A binder for this site on ACP S-malonyltransferase from Gammaproteobacteria faced a mixed chemical problem. A strand offered backbone groups for hydrogen bonding, while neighbouring helices set nonpolar side chains, which favor burial, among charged ones, which favor water. Nothing was tested at the bench: the structures and all effects on binding were computed.

Target sequence: MTINEQSYNLAFVFPGQGSQAVGMLGSLAATTPVVAQTFAQASDALGFDLWDLVANGPEADLNQTHNTQPAMLAAGVAVWRAWCEITAIRPAWMAGHSLGEYTALVCSGAMGFEDAIKLVAARGRLMQEAVPAGADQGG

Starting binder, a 93-residue miniprotein: QLAIIYNSRNDISLPLPSFDSDDELTLKDIRKILLRAYERILIIIDKADFLSDDDKKEYKNKIKEDIEKLKKADEDELKNWLFGGFDGDDDDQ

Folding the sequences together gives this model.
């Protein structure tokens, strides 16, 4: 038996909103069952089929902040879980920018995935409510 | 920016029940989830074999300070915490 490598100098960093796209994760999902399992958990927590939204759109719905945040969290957790199945390499540190902070909390074990999904969906809605009336009018 | 210690030897298997909410999480629910996460970070720090005892004490004190701030936060402070995460930054589009 070989002792697995421990990477004290490795950090994983998780992104915020902005990189979501309809069809994202399609290739990974096709070969990695944990992706579908992760999105099934997220969908159960949200009460709608989040994977269908990510895979098939419409883009306008995916870009609504209350949908974007759980989609990005689920995607990050799915990629992390896939990473953990493929290799024993682990970071010593996890970090995230904005929404990605919650992804880091889940992947590190500090926060439950379904709670985090509900929390970032609420975060998206509360951010929308914090914008003054008429903010959708742009500049 | 939030940096969290990950320890590959962390075998914490604590049940994390989902909130039974008909609609959306309340701010009280959100505070509870965040406090629970911070308490678990204290456990993760304790189990991080690569940290010295002095480093563990330093990091735990910072987390304990954040726990006390979260407990005392009013609704506006809690929303700012939620939006900016653990370093106070707001989420940009």

## Trial 1: Positions 19, 50 and 82

Together, p.Phe19Leu, p.Phe50His and p.Leu82Val scored above the start and became the working design. In helix 3, Val82 kept the backbone hydrogen bonds to target Tyr102 and Arg123, although its shorter side chain stopped packing against Tyr102 and Leu119. Binder Ile30 now reached Leu119. Loop positions 19 and 50 lost their steady contacts, so the interface offered no clear reason for the gain.

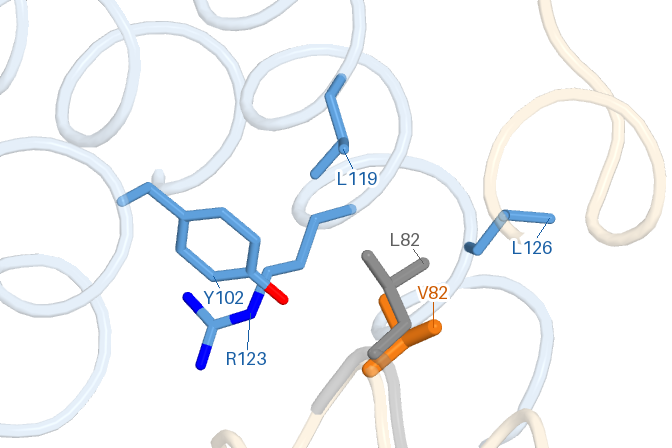
The replacement p.Leu82Val near target Tyr102, Leu119 and Arg123, with the old side chain gray, the new one orange and target residues blue. These views use one predicted model apiece and draw its polar contacts as dashes; the text counts only contacts that most of the models share.

## Trial 2: Position 18

Predicted affinity fell sharply with p.Ser18Asp, which was discarded. The loop serine had made no lasting contact, whereas the aspartate grazed target Asp115. Repulsion between the acids was possible, but so faint a contact hardly explained the size of the loss.

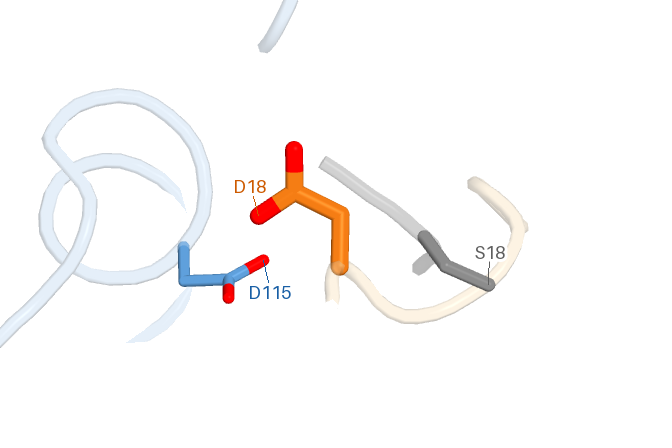
The replacement p.Ser18Asp beside target Asp115.

## Trial 3: Positions 3, 50 and 69

The combination of p.Ala3Ile, p.His50Phe and p.Lys69Arg scored far below the working design and was dropped. Phe50 regained packing against target Ala92 and Trp93, Ile3 only brushed the target strand, and position 69 stayed clear. The binder also shifted, so the restored packing came with a changed overall fit.

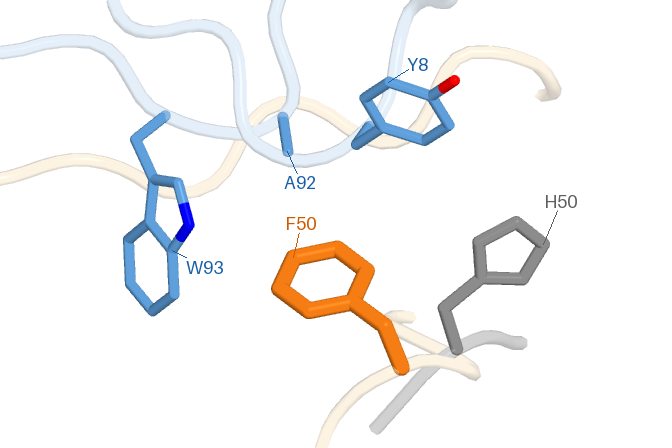
The replacement p.His50Phe with target Tyr8, Ala92 and Trp93.

## Trial 4: Positions 5, 10, 18 and 83

With p.Ile5Val, p.Asn10Lys, p.Ser18Asp and p.Phe83Met, predicted affinity increased, and all were carried forward. Flexible, nonpolar Met83 preserved the ring's packing against target Leu126 and Met127 and the backbone hydrogen bond to Arg123. Binder Lys79 also settled against Leu126. Val5 touched target Trp93 more lightly, and Lys10 made no steady contact. Asp18, costly alone, was tolerated here despite lying near target Glu114 and Asp115; the contacts did not show why.

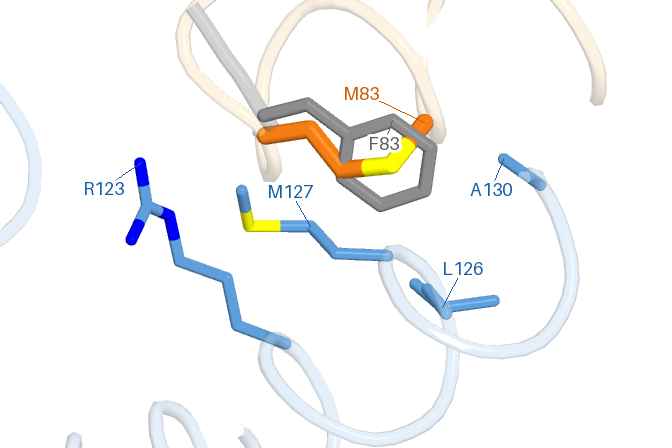
The replacement p.Phe83Met with target Arg123, Leu126 and Met127.

## Trial 5: Position 40

The single replacement p.Arg40Asn was expected to help and joined the working design. In helix 1, arginine had simply rested against target Ala110. Asparagine kept that contact and added a hydrogen bond to the Ala110 backbone, suggesting that a short amide suited this target loop better than a long, charged chain.

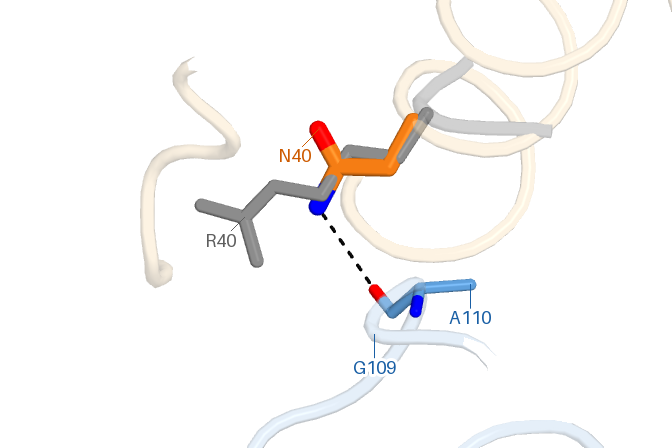
The replacement p.Arg40Asn beside target Gly109 and Ala110.

## Trial 6: Positions 1, 4, 19 and 33

A variant carrying p.Gln1Lys, p.Ile4Leu, p.Leu19Trp and p.Ile33Leu scored below the working design and was set aside. Leu4 preserved the strand's contacts, and Trp19 merely skimmed target Asp115, as leucine had. However, Lys1 left target Gly96 and Leu33 lost target Met111. Either loss might have mattered, despite new hydrogen bonds from binder Asp92.

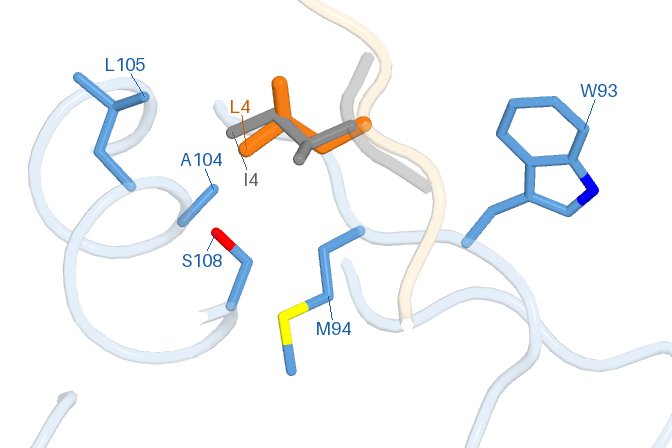
The replacement p.Ile4Leu with target Met94, Ala104 and Leu105.

## Trial 7: Positions 1, 37, 79 and 82

Jointly, p.Gln1His, p.Ala37Asn, p.Lys79Tyr and p.Val82Gln were expected to hurt badly and were rejected. The binder could not be placed reliably, leaving its new contacts unknown. Ala37 had nestled against target Met111, and Val82 against Arg123 and Leu126, so larger polar groups may have fitted poorly there.

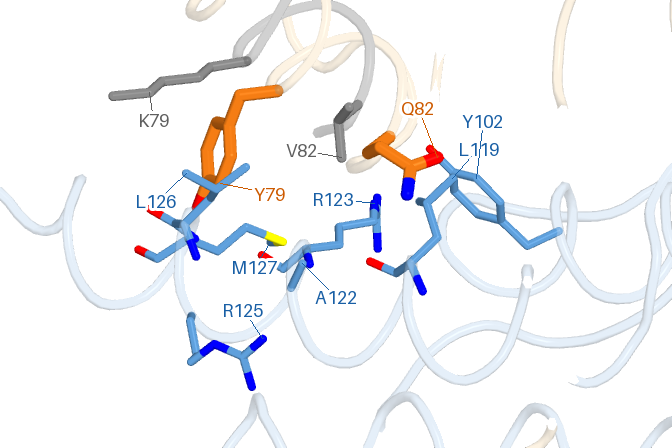
The replacements p.Val82Gln and p.Lys79Tyr, laid onto the earlier pose, near target Tyr102, Arg123 and Leu126.

## Trial 8: Positions 2, 3 and 8

Predicted affinity decreased under p.Leu2Gly, p.Ala3Ile and p.Ser8Val, so none was kept. Leu2 had covered target Glu101 and Leu105, whereas glycine offered only a backbone hydrogen bond to Gly96. Ile3 stayed against target Trp93 and Val8 leaned on Arg90, apparently too little to make up for the missing leucine.

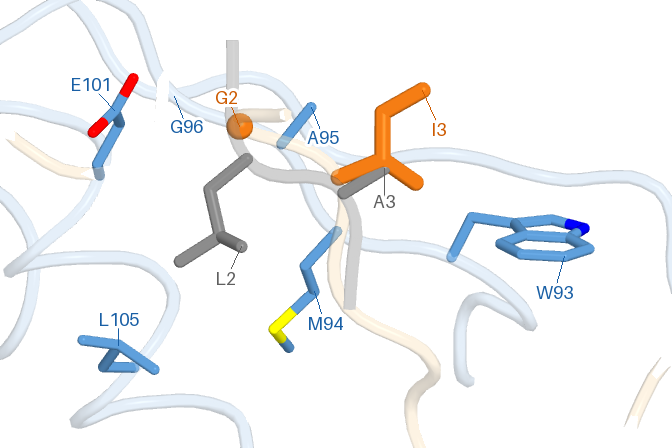
The replacements p.Leu2Gly and p.Ala3Ile with target Trp93, Gly96, Glu101 and Leu105.

## Trial 9: Position 4

On its own, p.Ile4Ser scored below the working design and was discarded. The binder's strand still paired with the backbone of target Met94, but small, polar serine lost the packing against Ala104 and Leu105. Backbone pairing apparently needed the support of a nonpolar side chain.

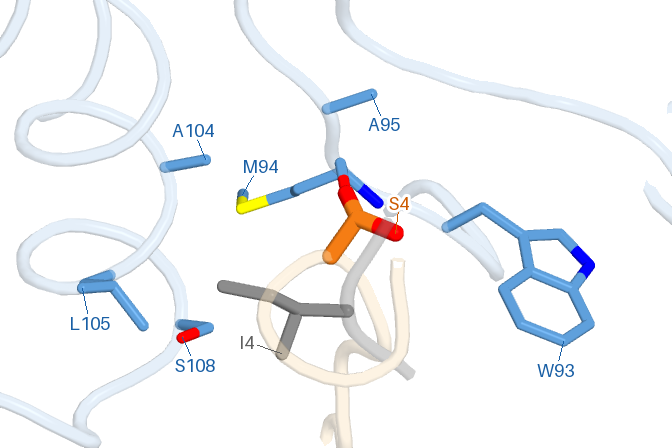
The replacement p.Ile4Ser with target Met94, Ala104 and Leu105.

## Trial 10: Positions 2, 8 and 68

The set p.Leu2Gly, p.Ser8Val and p.Glu68Lys was expected to hurt and was not retained. None of the new residues held a steady target contact. Removing Leu2 again cost its packing against target Glu101 and Leu105, which strengthened the case for leucine without isolating it.

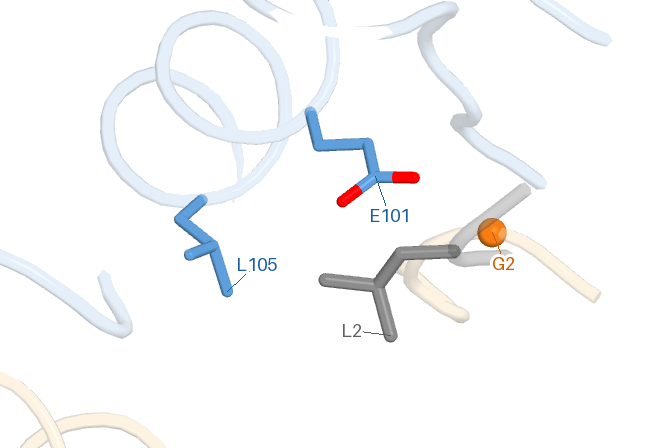
The replacement p.Leu2Gly beside target Glu101 and Leu105.

## Trial 11: Position 22

With p.Asp22Gly, predicted affinity was essentially unchanged, and the aspartate stayed. This loop's backbone hydrogen bond to target Lys118 gave way to a faint touch, suggesting that the bond contributed little.

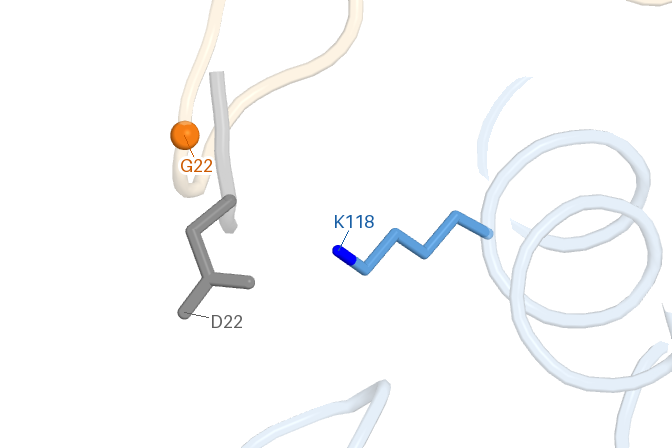
The replacement p.Asp22Gly beside target Lys118.

## Trial 12: Position 6

Introducing p.Tyr6Glu lowered predicted affinity, so tyrosine remained. Just past the binder's strand, Tyr6 had nested among target Trp80, Arg90, Pro91, Ala92, Met94 and Ser108, pairing its backbone with Ala92. Glutamate kept only a glancing contact with Ala92. A carboxylate, costly to bury, was probably a poor substitute for the broad aromatic ring.

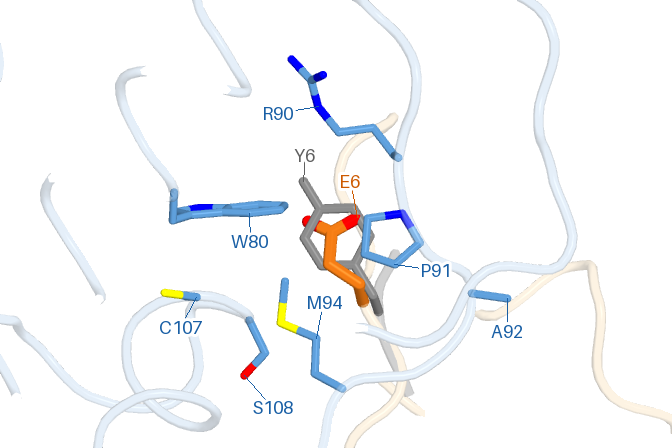
The replacement p.Tyr6Glu among target Trp80, Arg90, Pro91, Ala92 and Met94.

## Trial 13: Position 41

The p.Ile41Met variant scored level with the working design and was not adopted. Both side chains reached from helix 1 to target Leu105, so nonpolar character may have mattered more than exact shape.

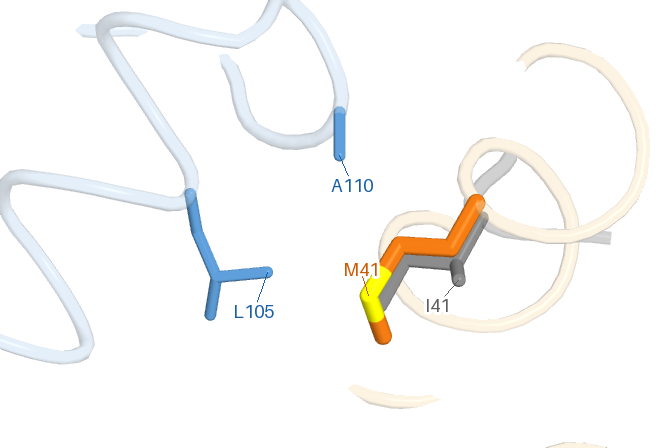
The replacement p.Ile41Met with target Leu105 and Ala110.

## Trial 14: Position 87

Little effect was expected from p.Asp87Ser, and the working design stood. Serine removed a negative charge near target Glu101 and made no steady contact itself. Any repulsion from this loop was presumably weak.

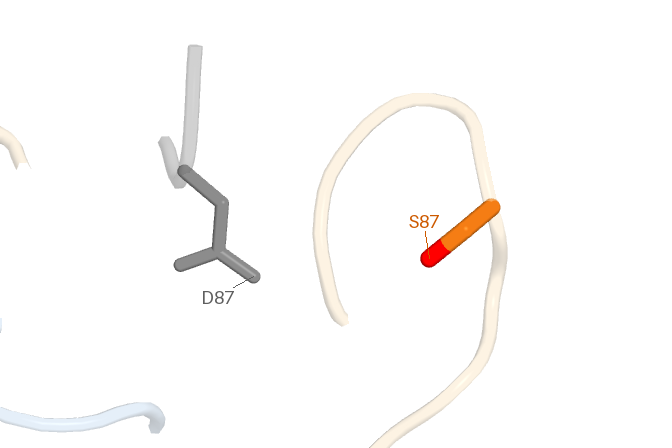
The replacement p.Asp87Ser, with the old binder laid onto the new pose and no target residue close enough to draw.

## Trial 15: Positions 1, 33, 37 and 41

Predicted affinity dropped steeply with p.Gln1Leu, p.Ile33Ala, p.Ala37Glu and p.Ile41His, and the set was rejected. No trustworthy binding arrangement emerged. Binder Ile33, Ala37 and Ile41 had formed a nonpolar face of helix 1 against target Leu105, Met111 and Leu119. Trimming that face while adding polar and charged groups plausibly disrupted it.

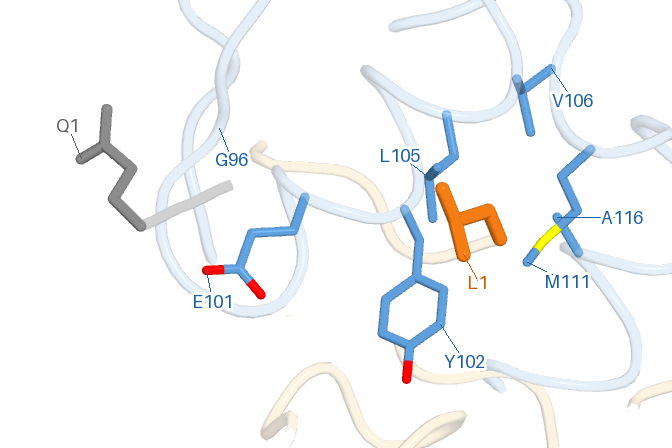
The replacement p.Gln1Leu, laid onto the earlier pose, near target Gly96, Glu101 and Leu105.

## Trial 16: Positions 2, 24, 25 and 34

Combining p.Leu2Tyr, p.Glu24Phe, p.Leu25Glu and p.Leu34Phe gave a variant that scored far below the working design and was abandoned. The binder sat differently, with Tyr2 displaced from target Glu101 and Leu105 toward Ala92. Glu25 lost the leucine's packing against target Lys118 and Leu119, and Phe24 found no partner. Phe34 reached target Tyr102 and Met111 as well as Leu119, apparently without compensating.

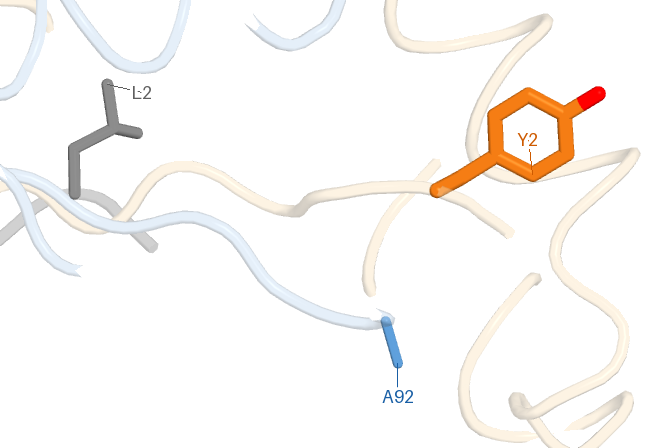
The replacement p.Leu2Tyr near target Ala92, with the old binder laid onto the new pose.

## Trial 17: Positions 2, 19, 50 and 82

Taken together, p.Leu2Ile, p.Leu19Phe, p.His50Phe and p.Val82Leu were expected to hurt and were left out. Phe50 recovered packing against target Ala92 and Trp93, Leu82 traded Leu126 for Tyr102 and Leu119, and Phe19 made no lasting contact. Ile2 lost target Leu105 and the backbone hydrogen bond to Glu101. Either that loss or the reversal of the first trial's replacements could have been responsible.

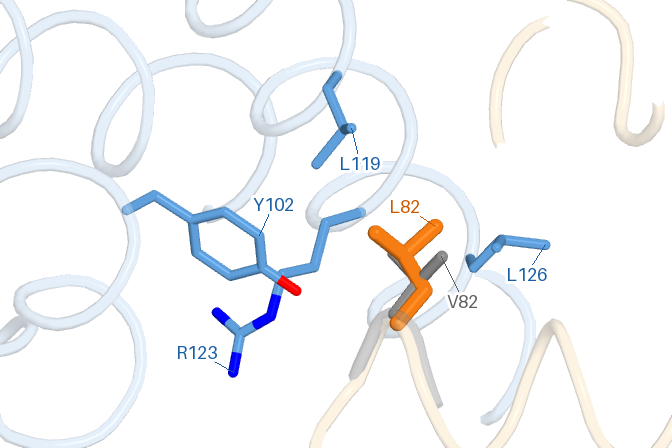
The replacement p.Val82Leu with target Tyr102, Leu119, Arg123 and Leu126.

## Trial 18: Position 79

Predicted affinity held steady with p.Lys79Ser, and lysine was retained. Its long chain had lain against target Leu126, which serine scarcely reached, so this helix 3 contact seemed dispensable.

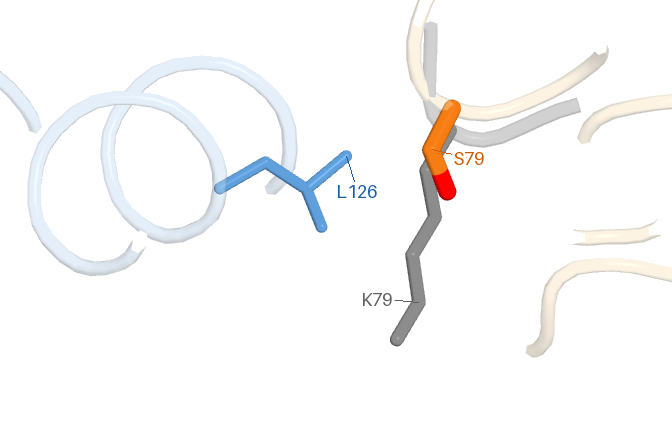
The replacement p.Lys79Ser beside target Leu126.

## The final design

The best design came from trial 5. It carried p.Ile5Val, p.Asn10Lys, p.Ser18Asp, p.Phe19Leu, p.Arg40Asn, p.Phe50His, p.Leu82Val and p.Phe83Met, and scored far above the start, with a confidently modelled interface.

Final sequence: QLAIVYNSRKDISLPLPDLDSDDELTLKDIRKILLRAYENILIIIDKADHLSDDDKKEYKNKIKEDIEKLKKADEDELKNWVMGGFDGDDDDQ

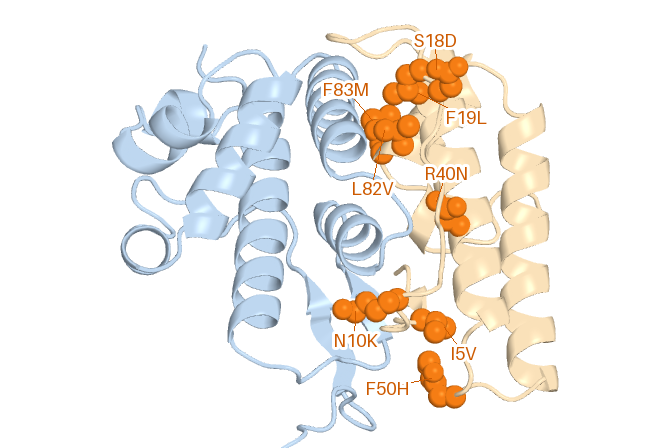
The final complex, with the target pale blue, the binder pale orange and side chains differing from the start as orange spheres.

## What the target wanted

The predictions favored a binder strand paired with target Met94 and Ala92 and anchored by side chains: nonpolar Ile4 against Ala104 and Leu105, and aromatic Tyr6 near Trp80 and Pro91. Binder Leu2 also appeared useful, though it was never varied alone.

On helix 1, they favored short, polar Asn40 at the target's Ala110 backbone. Grouped trials suggested keeping binder positions 25, 33, 37 and 41 nonpolar, facing target Leu105, Met111 and Leu119. On helix 3, nonpolar Val82 and Met83 met target Leu126 and hydrogen-bonded through their backbones to Arg123, although neither replacement was isolated. Binder positions 22, 79 and 87 tolerated smaller residues.

The predictions argued against serine at binder position 4, glutamate at 6 and, less certainly, glycine at 2 or polar groups on the nonpolar helical faces. Aspartate at 18 called for caution, because its computed effect depended on the accompanying replacements.